Nanobody mutations against the Gnk2-homologous domain of Arabidopsis thaliana cysteine-rich receptor-like protein kinase 8

Target sequence: ELIMRNPNNISSIQNQRDQFIDLVQSNMNQAANEAANSSRKFSTIKTELTSLQTLYGLVQCTPDLARQDCFSCLTSSINRMMPLFRIGARQFWPSCNSRYELYAF

Starting nanobody sequence: QVQLQESGGGLVQAGGSLRLSCAASGNLSDFFSTGWYRQAPGKEREFVASILSNGRINYADSVKGRFTISRDNAKNTVYLQMNSLKPEDTAVYYCAVGSFDEDEPGDFYQYWGQGTQVTVSS

This is the structural model for those sequences.
């Protein structure tokens, strides 16, 4: 259905994906730092991507994790989501999880 | 649906400057990325510069420091200021915008202009 989708433009599509991934990773890592530094071990983000689309993110650790362990868990969780490249993703580990979507959850 | 029209190409001597413009029929802020690509004869189309909806700008290493991308949202126009031009910059330059397909997650789509020729002579 998308007329502009062209196999000969695969490198430009990969460039756009890389830019999206970098933006998601940057925002989610910021949230991870905020969560790790908080007593609740929880943080959310809401970042406008375009006039039409907003990135929603959530990160959390179990309350028993110290700051560094929470941060390490969350950044590892975020790094595992990025190679799968999705407009949204969710990663669960026993001590922490992270999720992002283009819709409110 | 958006239509993109490039202008400002032409013939210029090495070391010279050109400014490309790309006028959009739609609202550029609706798109995640807006940028410039180029294709020389016999070569693959390559990335030149982009500006994201949040204002982040990226350049290809080959043009960094010589080219400047900018955007005027009020005029729905994106520009490429090209300074210190080299014969290697000779190509058709394309304006493109892209975003996400809401109905098919994981798909990115792009709209392209028809291109404008830039020729740099020694």
């Amino acid at each position: 259905e998308l007329i502009m989708r062209n196999p000969n433009n695969i490198s430009s599509i990969q460039n756009q994906r890389d830019q999206f991934i970098d933006l998601v990773q940057s925002n989610m890592n910021q949230a991870a730092n905020e969560a790790a530094n908080s007593s609740r071990k929880f943080s959310t983000i809401k970042t406008e991507l375009t006039s039409l689309q907003t990135l929603y993110g959530l990160v959390q650790c179990t309350p028993d994790l110290a700051r560094q362990d929470c941060f390490s868990c969350l950044t590892s969780s975020i790094n595992r989501m990025m190679p799968l490249f999705r407009i949204g993703a969710r990663q669960f580990w026993p001590s922490c999880n992270s999720r992002y979507e283009l819709y409110a959850f | 649906q958006v239509q993109l029209q490039e202008s400002g190409g032409g013939l210029v001597q090495a070391g010279g400057s050109l400014r490309l413009s790309c006028a959009a029929s739609g609202n550029l802020s609706d798109f995640f990325s807006t940028g410039w690509y180029r294709q020389a004869p016999g070569k693959e189309r390559e990335f030149v510069a982009s500006i994201l909806s949040n204002g982040r700008i990226n350049y290809a290493d080959s043009v960094k420091g010589r080219f400047t991308i900018s955007r005027d949202n009020a005029k729905n126009t994106v520009y490429l200021q090209m300074n210190s031009l080299k014969p290697e910059d000779t190509a058709v330059y394309y304006c493109a915008v892209g975003s996400f397909d809401e109905d098919e997650p994981g798909d990115f789509y792009q709209y392209w202009g028809q291109g404008t020729q830039v020729t740099v002579s020694s």

The site comprised a helical stretch of the target from Asn8 to Phe20, a strand-and-loop segment from Leu49 to Gln53, and loop residues including Arg5, Phe85, Arg86, Ile87 and Leu102. Numbering runs sequentially along each chain and follows no antibody scheme. All structures and effects on binding came from a prediction model, and none was measured in a laboratory. Each candidate was made from the parent sequence, the best design up to that point.

Y109F left the calculation indifferent. This binder CDR3 tyrosine had only grazed target Leu2 and Gln16, and phenylalanine still brushed Gln16, suggesting that the hydroxyl contributed little. The parent sequence was kept.

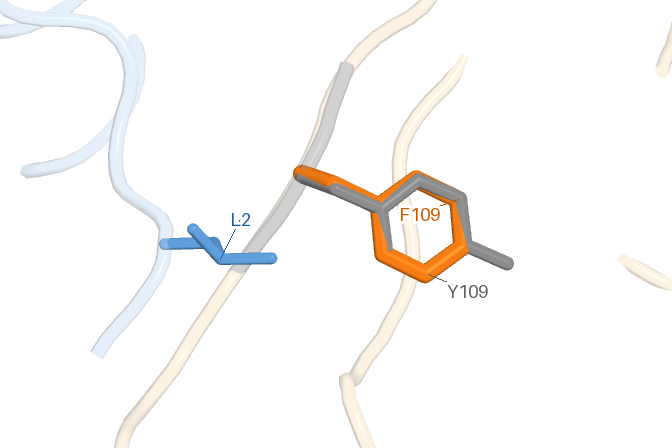
Y109F near target Leu2, with the old side chain gray, the new one orange and the target blue. Each close-up shows one of several predicted models, with close polar atoms joined by dashes; the text goes by what most predictions agree on, which may be fewer bonds.

F32D was disfavored by the calculation. Binder Phe32 in CDR1 had rested against target Gln16, Gln19 and Phe20, whereas the candidate could not be placed reliably. A short, charged side chain probably could not replace the ring's packing.

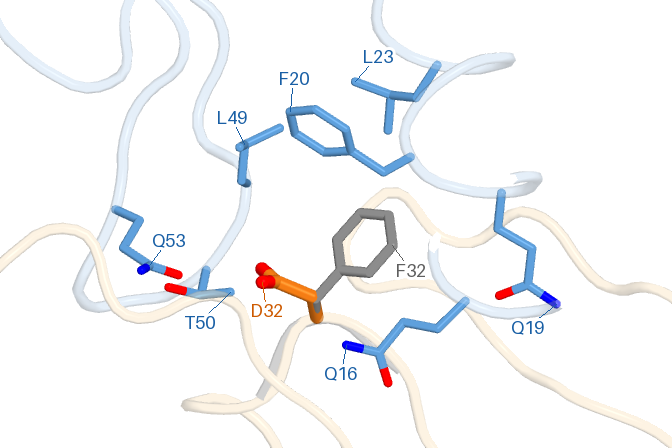
F32D laid onto the parent's pose, among target residues including Gln16, Gln19 and Phe20.

S29K was neither favored nor disfavored, and was not retained. Lysine kept the backbone-to-backbone hydrogen bond with target Ser51 but lost serine's other bonds to it, and binder Phe108 left target Phe85. The serine hydroxyl appeared dispensable.

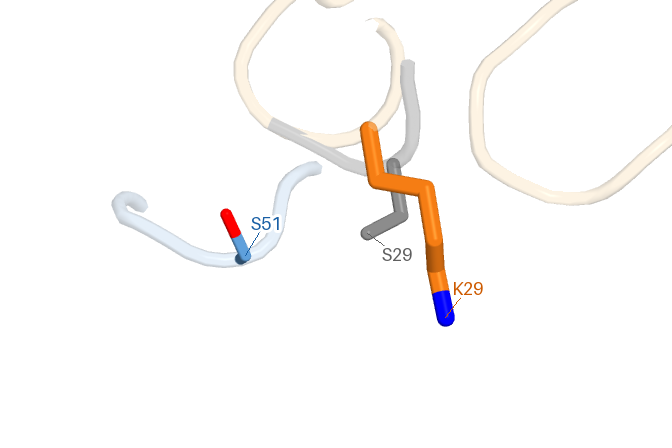
S29K beside target Ser51.

The calculation disfavored R56I+G98R. Binder Arg56 had lightly touched target Asp22 and Leu23, and binder Gly98 had skirted target Gln16. The new pose was uncertain. Arginine at 98 may have crowded the helix, though neither mutation was tested alone.

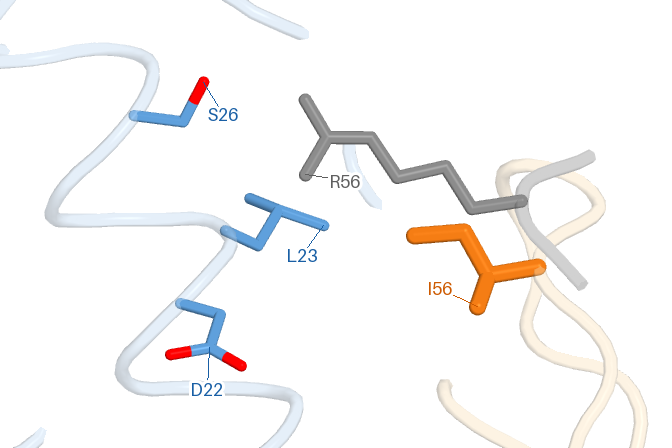
R56I near target Asp22, Leu23 and Ser26.

Q110D was strongly favored, and this candidate became the parent sequence. Aspartate kept glutamine's hydrogen bond and packing with target Ser12 and also met Asn9 and Ile13. New hydrogen bonds joined binder Tyr37 to target Asn15 and the binder Tyr109 backbone to target Gln16, although binder Phe32 left Gln16. The shorter side chain may have let the nanobody settle closer to the helix.

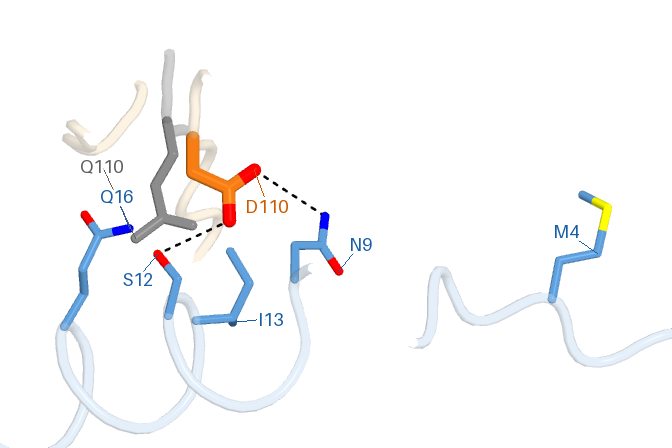
Q110D with target Met4, Asn9, Ser12, Ile13 and Gln16.

F32M+F100L was heavily disfavored. Both binder rings had met target Phe20, with Phe100 also reaching target Gln53 and Leu102. No dependable pose emerged despite the hydrophobic replacements, hinting that ring size or shape mattered at one or both positions.

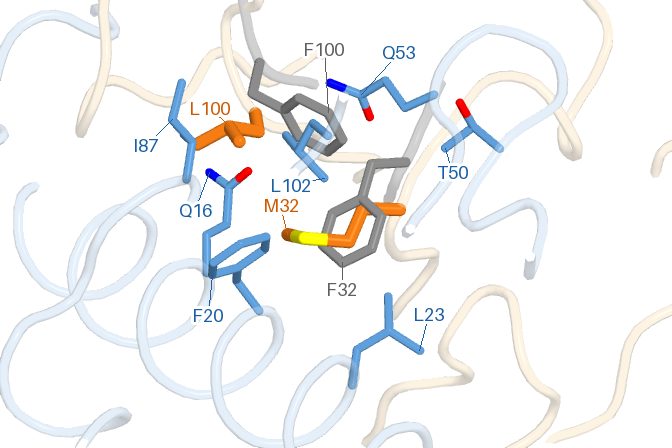
F32M+F100L among target residues including Phe20, Gln53 and Leu102.

The calculation favored G98L+S99R+G106D, and all three were carried forward. In a shifted pose, binder Leu98 lay against target Ile13 and Gln16, plausibly filling space that glycine had left empty. Binder Arg99 lost serine's backbone hydrogen bond to target Gln16 and found no lasting partner. Binder Asp106 brushed target Arg5, Phe85 and Arg86, where glycine had grazed Arg17. Among other changes, binder Ser33 gained a hydrogen bond to target Gln16, while binder Phe32 left target Gln19. No single mutation could be credited.

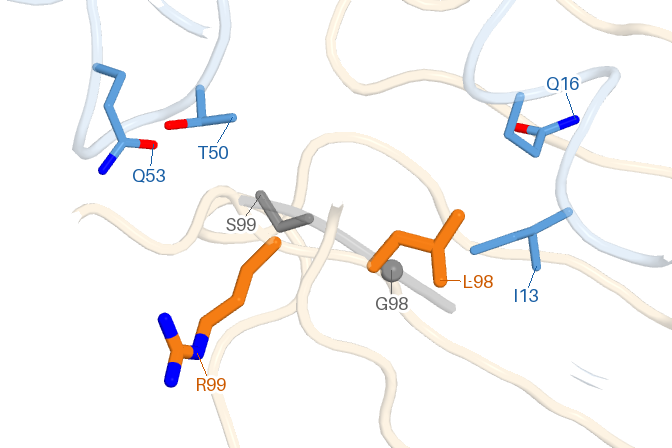
G98L+S99R with target Ile13, Gln16, Thr50 and Gln53.

F31N+F100V+D110Q was strongly disfavored and gave no trustworthy pose. Binder Phe31 and Asp110 had only skimmed target Thr50 and Asn9, respectively, but binder Phe100 had nestled among target Phe20, Leu49, Gln53, Phe85, Ile87 and Leu102. Valine was probably too small for that pocket, though reversing Q110D may also have hurt.

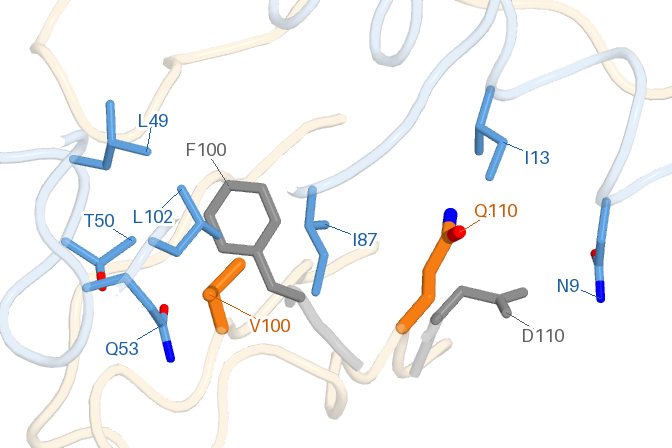
F100V+D110Q laid onto the parent's pose, with target residues including Asn9, Ile87 and Leu102.

S33H+S53T was also disfavored by a wide margin. Binder Ser33 had hydrogen-bonded to target Gln16, and binder Ser53 to the target Leu49 backbone while touching Thr50. Larger side chains may not have fitted, but the candidate's placement was too uncertain to tell.

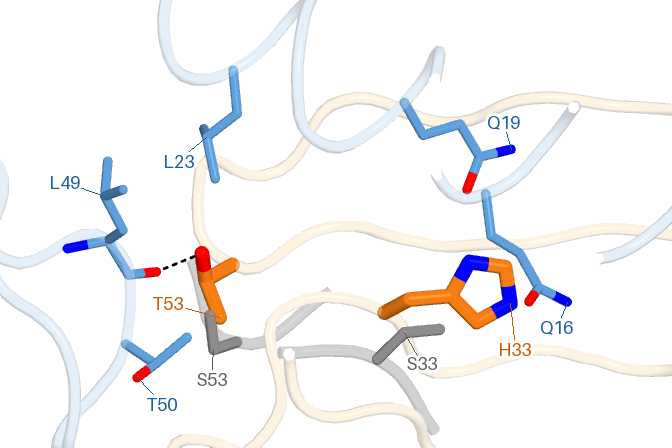
S33H+S53T with target Gln16, Gln19, Leu23, Leu49 and Thr50.

The calculation sharply disfavored D30F+N54L+D101Y. Binder Asp30 had leaned on target Leu52, while binder Asn54 had only grazed target Leu23 and Leu49, and binder Asp101 target Ile87. More hydrophobic replacements produced no reliable pose, a result these contacts did not explain.

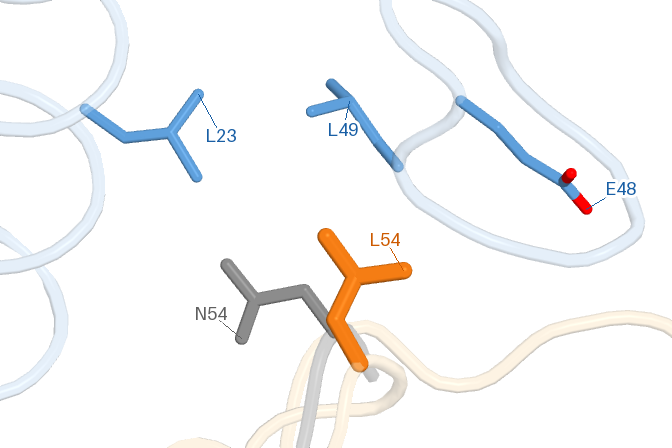
N54L laid onto the parent's pose, near target Leu23, Glu48 and Leu49.

S50P+D101E was favored by the calculation, and both mutations entered the parent sequence. Binder Pro50 replaced serine's hydrogen bond to target Gln16 with packing. Binder Ser33 also pressed against that glutamine, while binder Leu52 left target Gln19. Binder Glu101, like aspartate, only brushed target Ile87. The contacts suggested a snugger fit around proline, but its effect was not isolated.

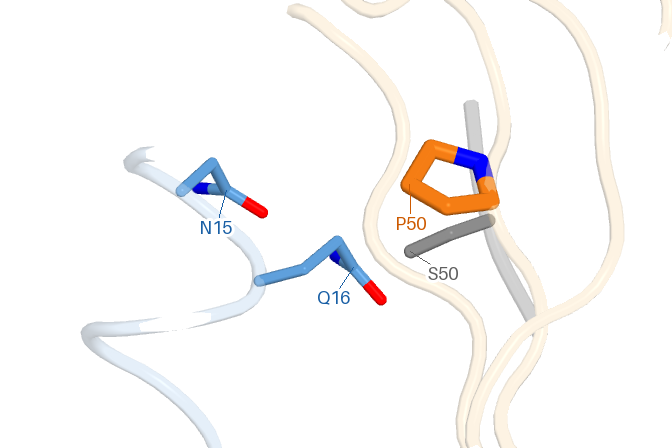
S50P beside target Asn15 and Gln16.

F32I+E101S+F108L came out strongly disfavored. Binder Ile32 still met target Phe20, and binder Ser101 had no stable contact. Binder Phe108 had covered target Ile13, Gln16, Arg17 and Phe85; leucine met Phe20 and Phe85, and its backbone hydrogen bond moved from target Arg5 to Ile3. The pose shifted and binder Ser33 lost target Gln16, possibly because the smaller side chains seated the loops differently.

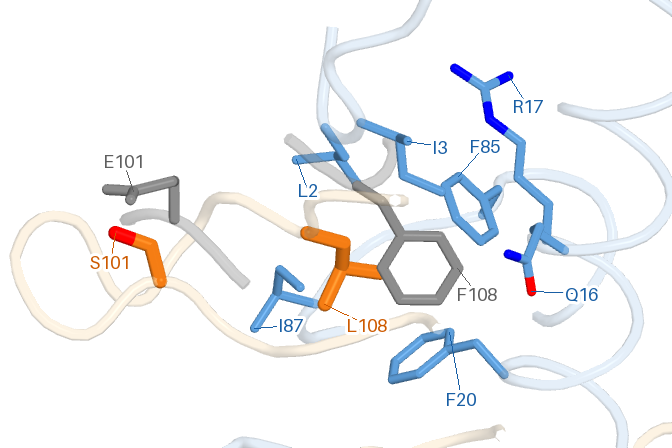
E101S+F108L among target residues including Ile3, Phe20, Phe85 and Ile87.

D30R+F31W+E104N was heavily disfavored, with no convincing placement. The mutations removed binder Glu104's salt bridge to target Arg5 and enlarged the side chains beside target Leu52 and Thr50. The lost charge pair was one plausible cause.

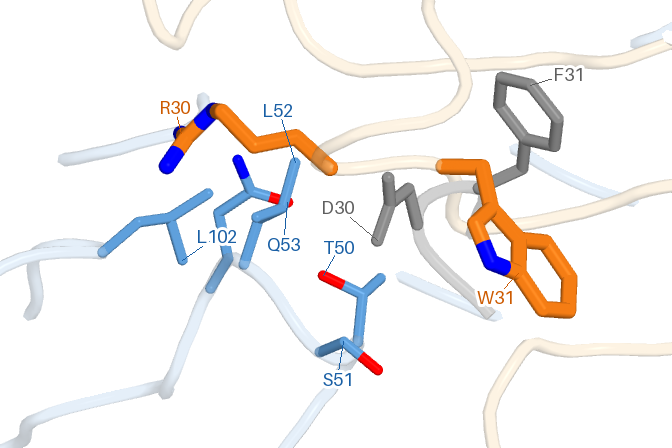
D30R+F31W laid onto the parent's pose, with target Thr50 through Gln53 and Leu102.

The calculation strongly disfavored D30M+L98D and left its pose unresolved. Binder Asp30 had contacted target Leu52, and binder Leu98 target Ile13 and Gln16. Burying a carboxylate against Ile13 would probably be costly, although methionine may have contributed.

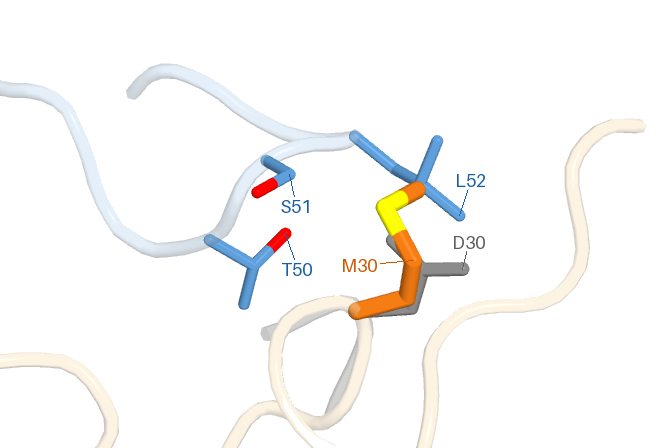
D30M laid onto the parent's pose, near target Thr50, Ser51 and Leu52.

P50Y was disfavored by a large margin. Where proline had met target Gln16, tyrosine lay against target Gln19 and hydrogen-bonded to Asp22. The pose moved, breaking hydrogen bonds from binder Ser29 to target Ser51 and from binder Ser33 to target Gln16. The bulky ring apparently gained its contacts at the expense of a better overall fit.

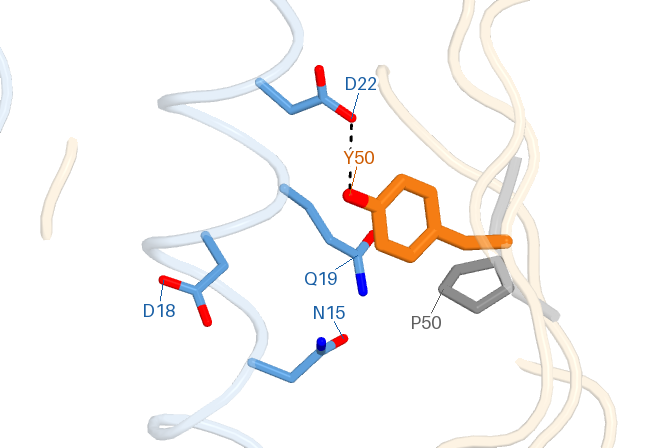
P50Y with the parent laid onto the new pose, near target Asn15, Asp18, Gln19 and Asp22.

S53V+F100V was strongly disfavored and could not be positioned with confidence. Binder Ser53 had rested on target Thr50, and binder Phe100 had filled the pocket around target Phe20, Ile87 and Leu102. An underfilled pocket again seemed likely, though the mutations were not separated.

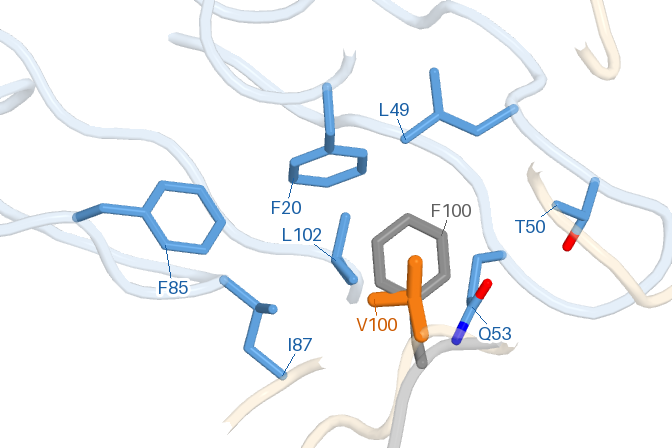
F100V among target residues including Phe20, Phe85, Ile87 and Leu102.

The calculation heavily disfavored D106V. In the parent sequence, binder Asp106 by now formed a salt bridge with target Arg86, whereas valine merely grazed Ile87. The pose shifted: binder Arg45 lost target Asn9 and Ser12, and binder Phe100 lost target Phe85. New contacts, such as binder Phe108 with target Phe20, did not compensate, suggesting that the charge pair helped hold CDR3 in place.

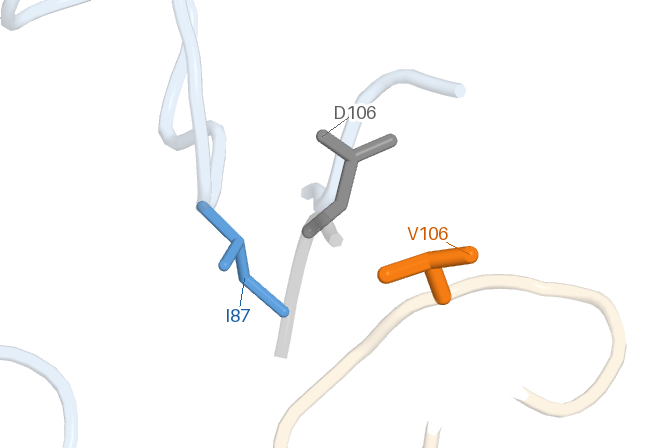
D106V with the parent laid onto the new pose, beside target Ile87.

I57T+F100P+Y109D was strongly disfavored. Binder positions 57 and 109 had little or no target contact before or after. In a shifted pose, binder Pro100 reached only target Leu52 and Gln53, giving up most of the ring's pocket. Proline may also have distorted the loop.

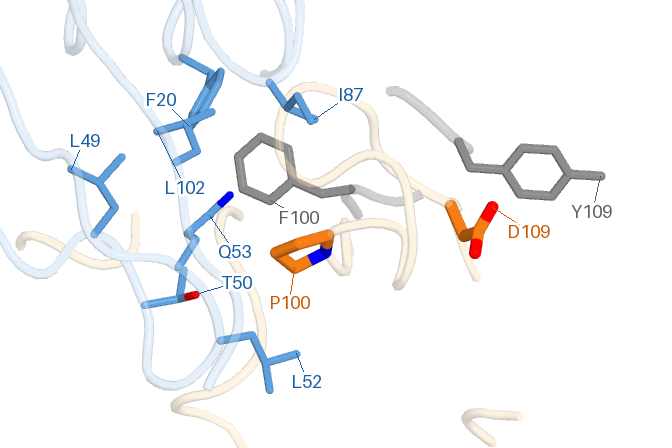
F100P+Y109D with target residues including Phe20, Leu52, Gln53 and Ile87.

The best design carried S50P+G98L+S99R+D101E+G106D+Q110D. It was strongly favored over the start by the calculation, and its interface was predicted with confidence.

Final sequence: QVQLQESGGGLVQAGGSLRLSCAASGNLSDFFSTGWYRQAPGKEREFVAPILSNGRINYADSVKGRFTISRDNAKNTVYLQMNSLKPEDTAVYYCAVLRFEEDEPDDFYDYWGQGTQVTVSS

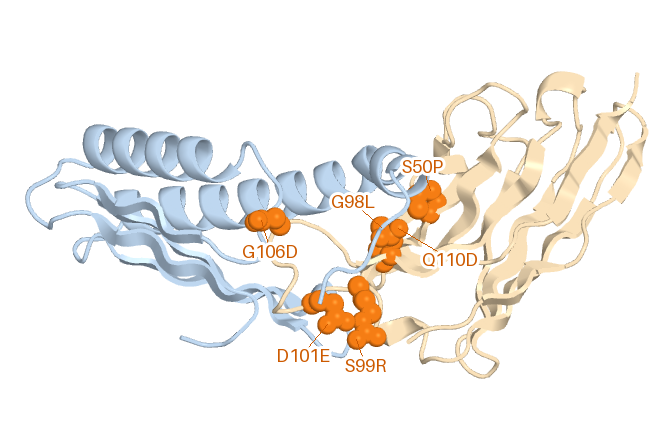
The final complex, with the target pale blue, the binder pale orange and side chains differing from the start as orange spheres.

The predictions favored an aromatic core in the binder: Phe100 in the largely hydrophobic pocket around target Phe20, Phe85, Ile87 and Leu102, Phe32 against target Phe20, and Phe108 between the target's helix and its Phe85. Every candidate replacing one of these rings was disfavored, although only Phe32 was changed alone. Along the helix, the favored binder residues were a hydrophobic Leu98 against target Ile13, and compact Ser33 and Pro50 at target Gln16.

The predictions also favored an acidic CDR3 facing the target's arginines. In the final model, binder Asp106 paired with target Arg86, binder Glu104 and Asp110 with target Arg5, and binder Asp107 with target Arg5 and Arg17. The clearest things to avoid in the binder were aspartate at 32, a bulky ring at 50 and loss of the acid at 106. Combined mutations also cautioned, less directly, against charge at 98, a smaller side chain at 100, and replacing Asp30 or Ser53.